# Changes to a minibinder against Solitalea RimI

The target was the ribosomal protein S18 acetylase RimI from Solitalea, possibly one domain of the full protein.

Target sequence: MLTYKKASLNDIPIIMDLAERSWKVTYKDIISAEQIEYMFNNSYSYDPLKNQMAEQGHTFLIAYEEENPVGFASFSLIGKTTFKLHKLYVVPETQGKGIGRYLVEAVIREVKRLGASILELNVNRYNAKAKAFYDRIGFEVYKEVDIPLGDFFLNDYILRKKL

The starting binder had 67 residues, forming three helices and a C-terminal tail: MSEAAIKQLEELAERFGSDGRLLREYLEVYRRIKRKKARGEDASEDEARLKKLAAQLFMAFSMGASQ

A model of the two together, with the target as the first chain:
Amino acid sequence: MLTYKKASLNDIPIIMDLAERSWKVTYKDIISAEQIEYMFNNSYSYDPLKNQMAEQGHTFLIAYEEENPVGFASFSLIGKTTFKLHKLYVVPETQGKGIGRYLVEAVIREVKRLGASILELNVNRYNAKAKAFYDRIGFEVYKEVDIPLGDFFLNDYILRKKL
Amino acid sequence: MSEAAIKQLEELAERFGSDGRLLREYLEVYRRIKRKKARGEDASEDEARLKKLAAQLFMAFSMGASQ
């Protein structure tokens, strides 16, 4: 049975563990171990997550299978009635069980309660699996982005779902 | 970085709240580096800052895993 909760600052260690288990495995064959550690520490250490929650207005949802945390999502307001889904991660051993869809649907319920008309996200254009996942939920391509950022390159679709 | 890429970053900055502040800071530091190098000044602190901002922006825009 799947449940979810809004995270508090006390839940940051759970989010850090979930991110480490899902993010590092996802990228281990794409970028170097040194790059993984650098990027992870700048985004998923305690202080960056606290700043996202306390200062940047990001809301985190944690999904549980029974009492076991299995994934998380985060979102925030980016316009008058437009929200952005910033993060969606499910631990690898539980992927394929519909947890990702459960979390996106939970985010949709939460942002609708907050008056959202649009939910927006970015997805890497070459991640066909993730793109197909969001397509099935009813997201549509709004814009393409191709921007170099230092040693990285953003090759994203911006997807939107009208709510 | 191309003029088209700069324009895309500026458009993204207008749309993305707190992510938009990171994008604007990235562009500000980028332009400061260019100015310093044109003057023969030391830009090493700004270059280190730009590297951190690039990593933060990449992570802010990275996809989630879903299945």

The site spanned the target's strands and neighbouring helices. The binder's first helix lay along target Ile147, Pro148 and Leu149, while its third met target Trp23, Tyr38, Met39 and Phe152. Binder Arg15 formed a salt bridge with target Glu120.

All structures and binding outcomes here were computed, not measured. Each candidate was made from the incumbent, the best design so far, and compared with it.

## p.Met59His and p.Ala65Thr

The p.Met59His, p.Ala65Thr candidate was predicted to bind about as well as the incumbent, which stayed. In the binder's third helix, His59 kept methionine's packing against target Trp23, Met39, Ser43 and Tyr44 and added a hydrogen bond to Ser43. In the tail, Thr65 hydrogen-bonded to target Tyr134. Binder Asp19, however, lost its bond to target His86, so gains and losses may have cancelled.

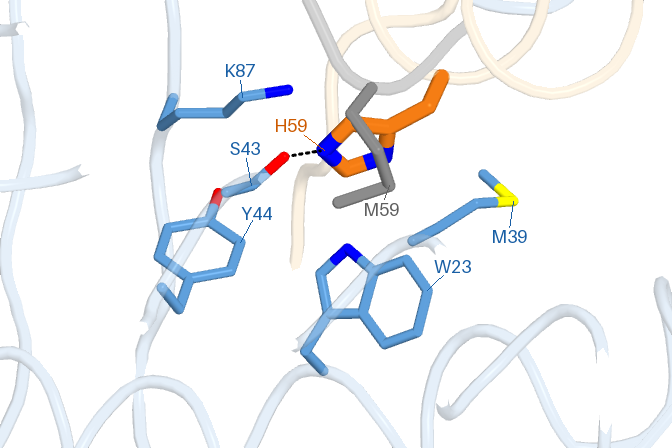
Position 59 in p.Met59His, with the old side chain gray, the new one orange, and target residues including Trp23, Met39 and Ser43 blue. Each close-up shows one of several predicted models, with close polar atoms joined by dashes; the text goes by what most predictions agree on, which may be fewer bonds.

## p.Met59Ala

For p.Met59Ala, predicted binding was much like the incumbent's, and the change was not kept. Alanine removed most of a side chain that had rested on target Trp23 and Met39. The candidate could not be placed reliably, so contacts could not explain this tolerance.

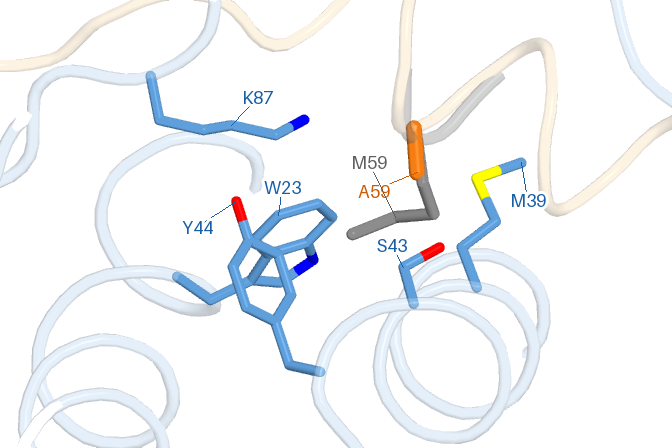
The p.Met59Ala change beside target Trp23, Met39 and Tyr44.

## p.Leu9Glu and p.Glu11Asp

The p.Leu9Glu, p.Glu11Asp candidate engaged the target less strongly than the incumbent in the prediction and was dropped. In the binder's first helix, Leu9 had packed against target Ile147 and Leu149, and Glu11 had paired with target Lys143. The new arrangement was uncertain. A charge against hydrocarbon side chains could have been costly, as could a shorter reach toward the lysine.

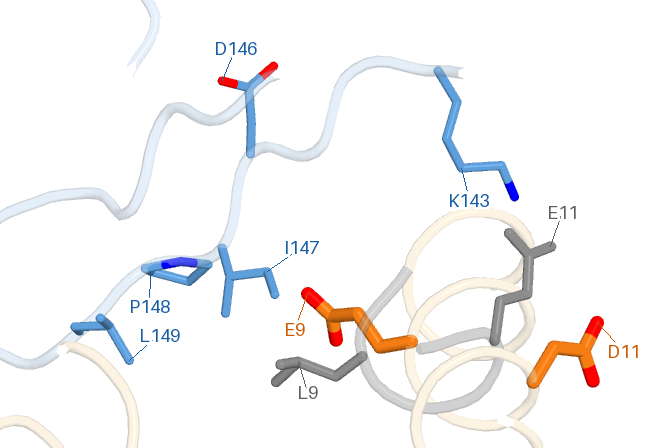
The p.Leu9Glu and p.Glu11Asp changes near target Lys143, Ile147 and Leu149.

## p.Ala54Gln and p.Ser62Asp

Carrying p.Ala54Gln and p.Ser62Asp, the binder was expected to attach less firmly, so the incumbent stayed. In the third helix, Ala54 had sat against target Leu149, while Ser62 had only grazed target Tyr27 and Tyr89. No dependable structure emerged. Glutamine may have crowded the leucine, or aspartate may have been hard to accommodate near the rings.

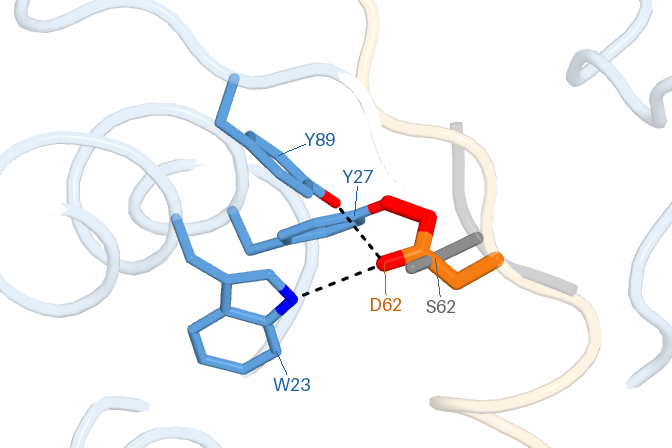
The p.Ser62Asp change near target Trp23, Tyr27 and Tyr89.

## p.Arg15Lys and p.Gln67Arg

Together, p.Arg15Lys and p.Gln67Arg decreased predicted affinity and were discarded. Binder Arg15 had bridged to target Glu120, despite the nearby positive charges of target Lys143 and Arg160. The binder's terminal Gln67 had shared a backbone hydrogen bond with target Gly96 and leaned on Lys129. With the new placement unresolved, a poorer salt bridge and repulsion from Lys129 both remained possible causes.

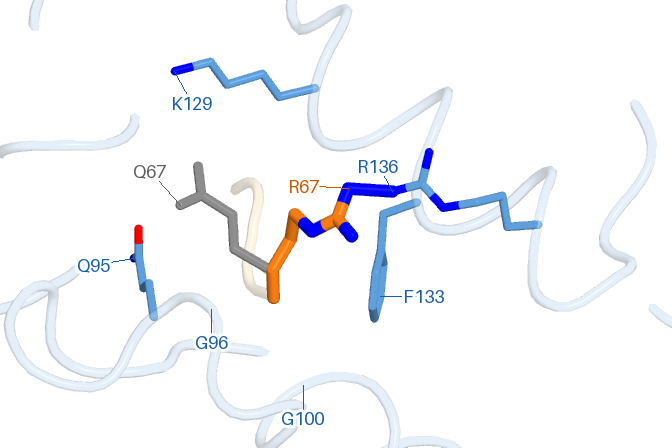
The p.Gln67Arg change near target Gly96, Lys129 and Arg136.

## p.Leu57Trp and p.Phe61Thr

The p.Leu57Trp, p.Phe61Thr candidate was predicted to bind less tightly than the incumbent and was set aside. These third-helix positions had covered target Leu149 and Leu154, respectively. Tryptophan may have been too bulky, or threonine too small and polar, but there was no trustworthy pose to inspect.

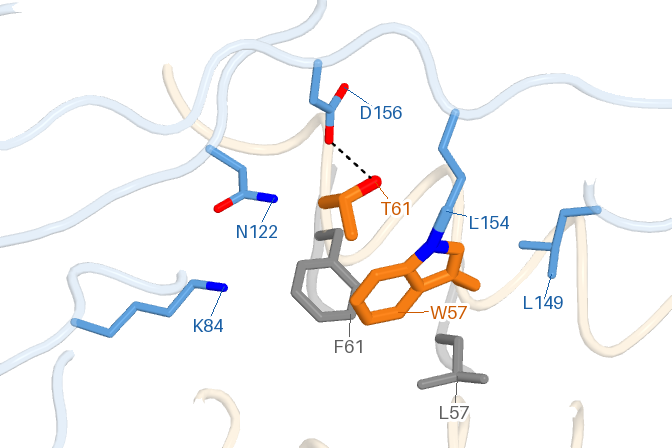
The p.Leu57Trp and p.Phe61Thr changes near target Leu149 and Leu154.

## p.Asp19Glu

With p.Asp19Glu, modelled binding was far tighter, and this candidate became the incumbent. In the binder's second helix, Asp19 had hydrogen-bonded to target His86. Glu19 instead packed against target Lys84 and formed a salt bridge with it. The extra methylene probably let the same charge reach polar partners more comfortably. The first helix also adjusted: binder Gln8 bonded to the backbone of target Glu144, and binder Arg15 met target Ile78.

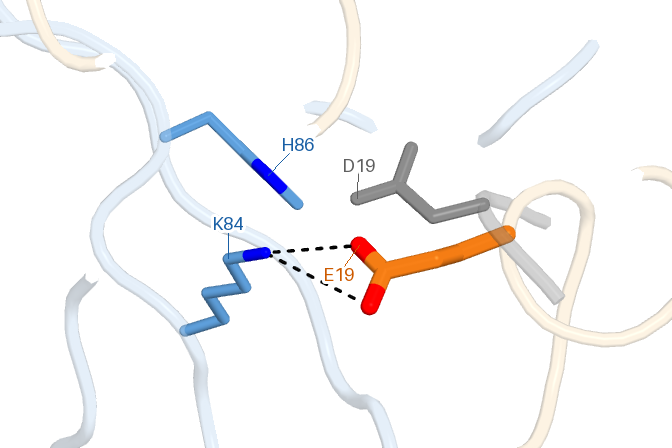
The p.Asp19Glu change beside target Lys84 and His86.

## p.Ala5Leu and p.Ser66Arg

The p.Ala5Leu, p.Ser66Arg candidate engaged the target less strongly in the prediction, leaving the incumbent in place. Binder Ala5, in the first helix, had skimmed target Asp146 through Pro148, whereas leucine packed against Asp146 and Phe153. In the tail, Ser66 had hydrogen-bonded to the backbone of target Val90, but arginine merely brushed Gln95. Binder Gln8 and Tyr26 also lost their packing on target Ile147 and Leu149. Either a loosened tail or a displaced helix could have been responsible.

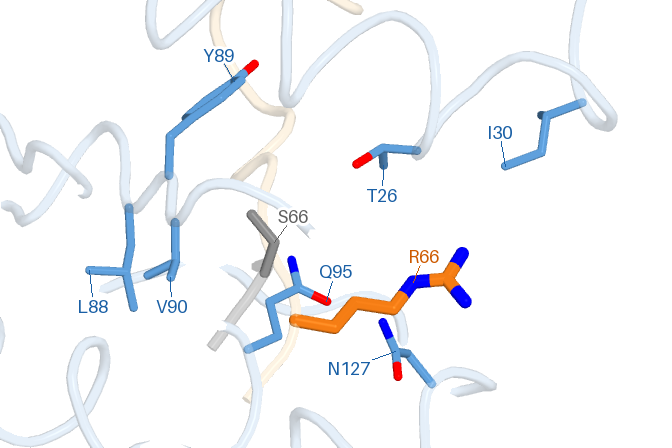
The p.Ser66Arg change near target Val90 and Gln95.

## p.Leu12Ile and p.Ala55Val

Carrying p.Leu12Ile and p.Ala55Val, the binder was expected to hold on less firmly, and neither change was kept. In the first helix, Ile12 packed on target Val145, where leucine had lightly touched Ile147 and Ile158. In the third, Val55 added target Met39 to alanine's contacts with Tyr38 and Phe152. These gains did not explain the result. Both new residues branch at the beta carbon, which suits helices less well and may have outweighed the packing.

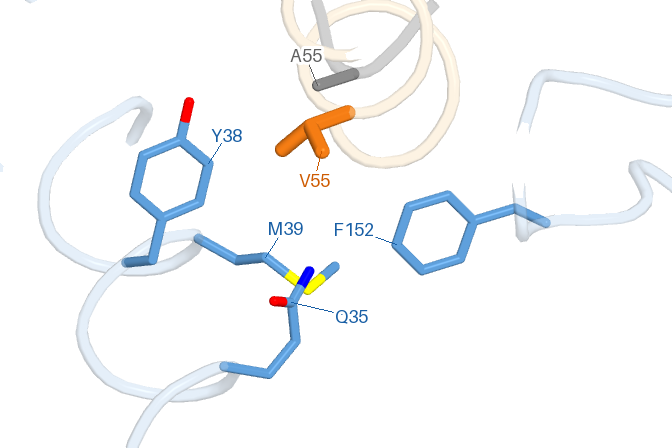
The p.Ala55Val change beside target Tyr38, Met39 and Phe152.

## p.Ala5Asp

The p.Ala5Asp change decreased predicted affinity and was dropped. Binder Asp5 packed against target Pro148, which alanine had only skimmed, but brought a negative charge near target Asp146. Binder Gln8 lost its bond to the target's Glu144 backbone, and binder Ser62 its bond to target Lys87. A larger, charged residue may have unsettled the fit.

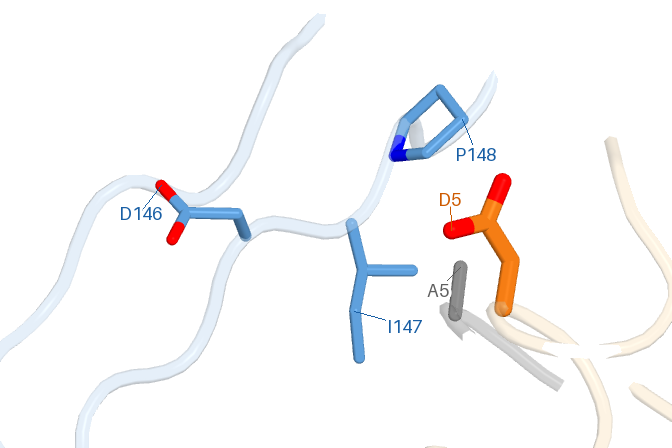
The p.Ala5Asp change beside target Asp146, Ile147 and Pro148.

## p.Arg15Leu and p.Gly64Thr

The p.Arg15Leu, p.Gly64Thr candidate was predicted to bind far less tightly than the incumbent and was discarded. Leucine could not replace binder Arg15's salt bridge to target Glu120. Threonine added bulk and backbone restraint to the tail, where Gly64 had lain lightly against target Thr26, Tyr27, Leu88 and Tyr89. The structure was too uncertain to favor either explanation.

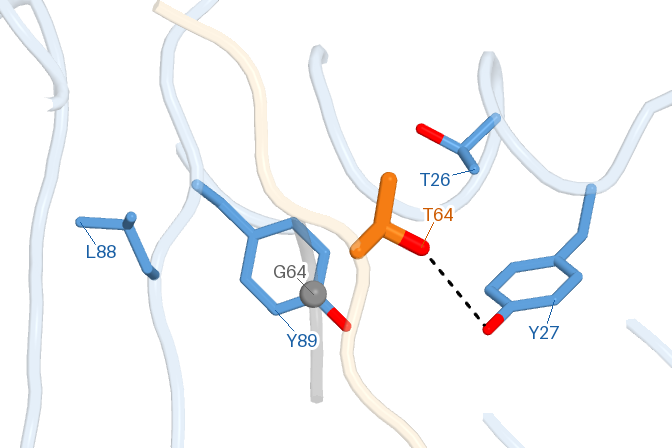
The p.Gly64Thr change near target Thr26, Tyr27, Leu88 and Tyr89.

## p.Phe16Leu and p.Ala55Leu

With p.Phe16Leu and p.Ala55Leu, modelled binding was tighter, making this the new incumbent. Binder Phe16, in the first helix, had lain along target Leu77 through Lys80, while the smaller leucine settled against Ile78 and Lys84. Binder Leu55 kept alanine's contacts with target Tyr38 and Phe152 and also reached Ile31, Gln35 and Met39. Leucine plausibly filled this largely hydrophobic patch without valine's cost to the helix. Binder Glu19 also gained a hydrogen bond to target His58. The share due to each change was not isolated.

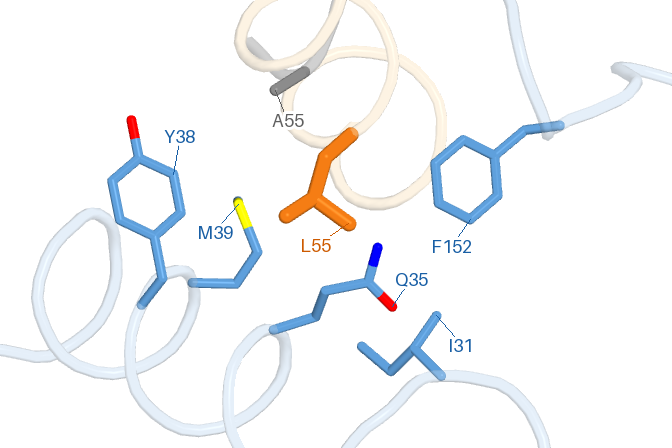
The p.Ala55Leu change among target Ile31, Gln35, Tyr38, Met39 and Phe152.

## p.Ala5Ile

The p.Ala5Ile candidate engaged the target far less strongly in the prediction, so the incumbent stayed. Binder Ala5 had by then nestled against target Pro148, but isoleucine only grazed Ile147. Binder Gln8 lost its hold on target Asp146 and Ile147. Binder Glu19 regained the salt bridge to target Lys84 while losing its bond to His58. Alongside the leucine and aspartate candidates, this suggested that larger residues at position 5 disturbed the helix's seating.

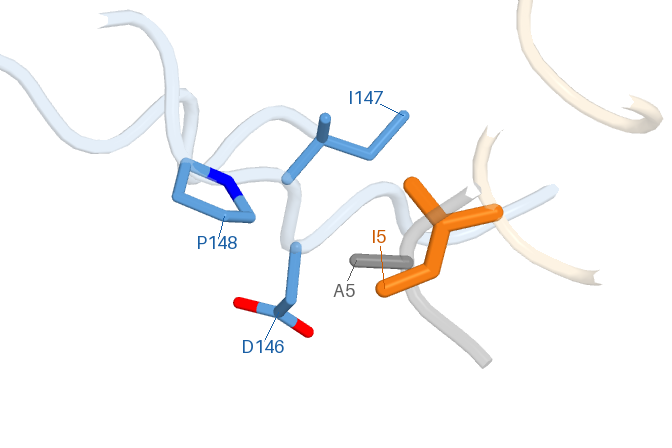
The p.Ala5Ile change beside target Asp146, Ile147 and Pro148.

## p.Phe58Tyr and p.Ser66Tyr

Carrying p.Phe58Tyr and p.Ser66Tyr, the binder was expected to attach more firmly, and it became the incumbent. In the third helix, Tyr58 kept phenylalanine's contact with target Phe152 but not Ile30. In the tail, Tyr66 packed on target Thr26 and Asn127, whereas serine had touched Leu88. Binder Ser62 traded its bond to target Lys87 for one to Asp156, and binder Gln56 met target Tyr38. The broad ring at position 66 may have anchored the tail, though neither tyrosine was tried alone.

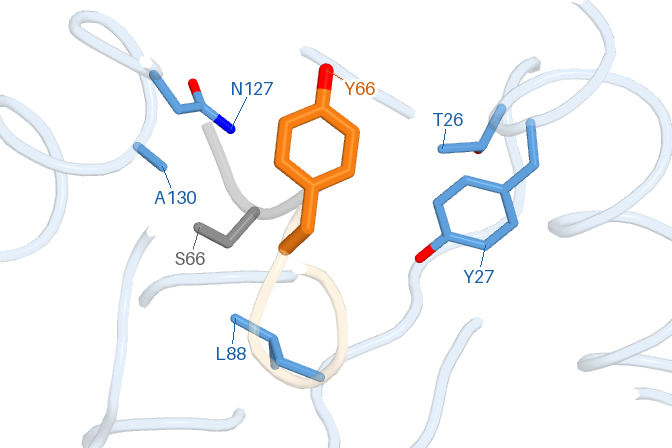
The p.Ser66Tyr change near target Thr26, Leu88 and Asn127, with the old binder laid onto the new pose.

## p.Glu11Trp

The p.Glu11Trp change left predicted affinity about the same and was not adopted. Binder Glu11 no longer had a stable target partner, while tryptophan packed against target Tyr142, Lys143 and Ile158. The contacts did not reveal why this extra packing brought no benefit.

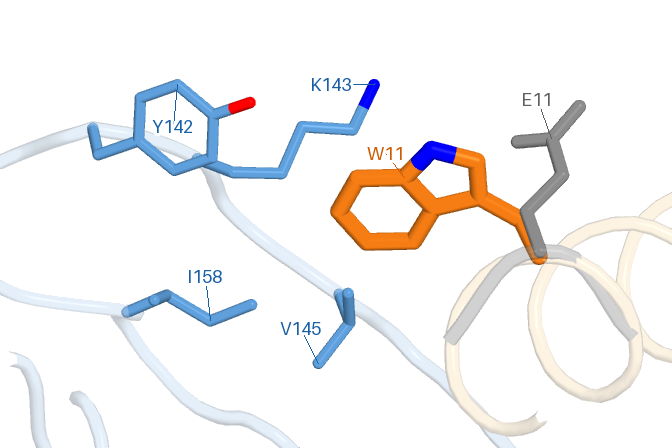
The p.Glu11Trp change beside target Tyr142, Lys143 and Ile158.

## p.Met63Tyr

The p.Met63Tyr candidate was predicted to bind about as well as the incumbent, which stayed. In the binder's tail, Met63 had packed on target Tyr27 and hydrogen-bonded to it through the backbone. Tyrosine kept the packing and reached target Ile30 but lacked the bond, perhaps an even exchange.

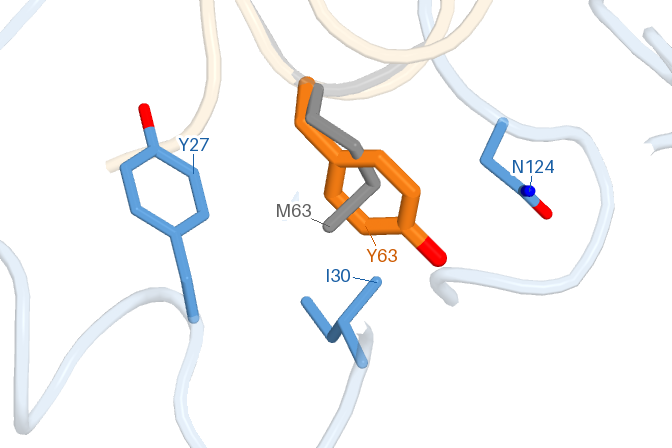
The p.Met63Tyr change beside target Tyr27 and Ile30.

## p.Glu19Met

With p.Glu19Met, modelled binding was far looser, and the change was discarded. Binder Glu19 had hydrogen-bonded to target His58 and Ser76 while packing against His58, Ile78 and His86. The candidate had no reliable placement. Methionine offered similar length without the carboxylate, suggesting that reach alone was not enough.

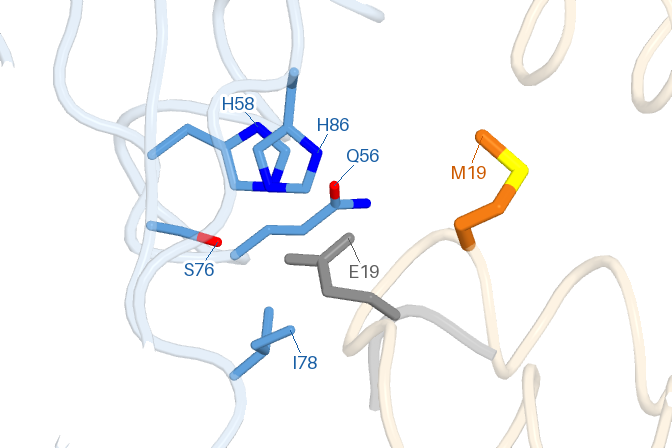
The p.Glu19Met change near target His58, Ser76 and His86.

## The resulting design

The best design overall carried p.Phe16Leu, p.Asp19Glu, p.Ala55Leu, p.Phe58Tyr and p.Ser66Tyr. It was predicted to bind far better than the starting binder, with a confidently modelled interface.

Final sequence: MSEAAIKQLEELAERLGSEGRLLREYLEVYRRIKRKKARGEDASEDEARLKKLALQLYMAFSMGAYQ

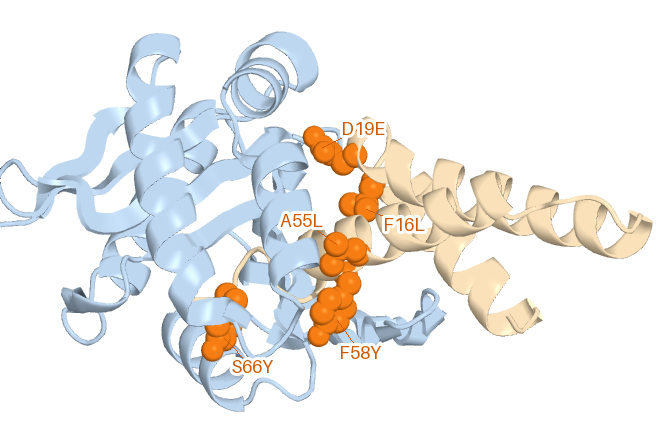
The whole final complex, with the target pale blue, the binder pale orange and the side chains that differ from the start as orange spheres.

## What the predictions favor against RimI

The clearest preference was for glutamate at binder position 19, facing the target's polar group of His58, Ser76, Lys84 and His86. Its partners shifted between designs, so length and a carboxylate seemed to matter more than any particular salt bridge. The predictions also favored keeping binder position 5 small, with alanine against target Pro148.

Evidence from paired changes was less direct. It favored leucine at binder position 55 for the patch around target Tyr38, Met39 and Phe152, leucine at 16 beside target Ile78, and tyrosines at 58 and 66. It also supported keeping binder Arg15 opposite target Glu120, Gly64 in the tail, and the nonpolar Leu9, Ala54, Leu57 and Phe61 over target Ile147, Leu149 and Leu154.

Binder positions 11, 59 and 63 tolerated substitutions without predicted gain, so added contact was not sufficient. The predictions argued against enlarging position 5 or removing the acid at 19 and, more tentatively, against placing charges on the hydrophobic contacts or beta-branched residues in the interface helices.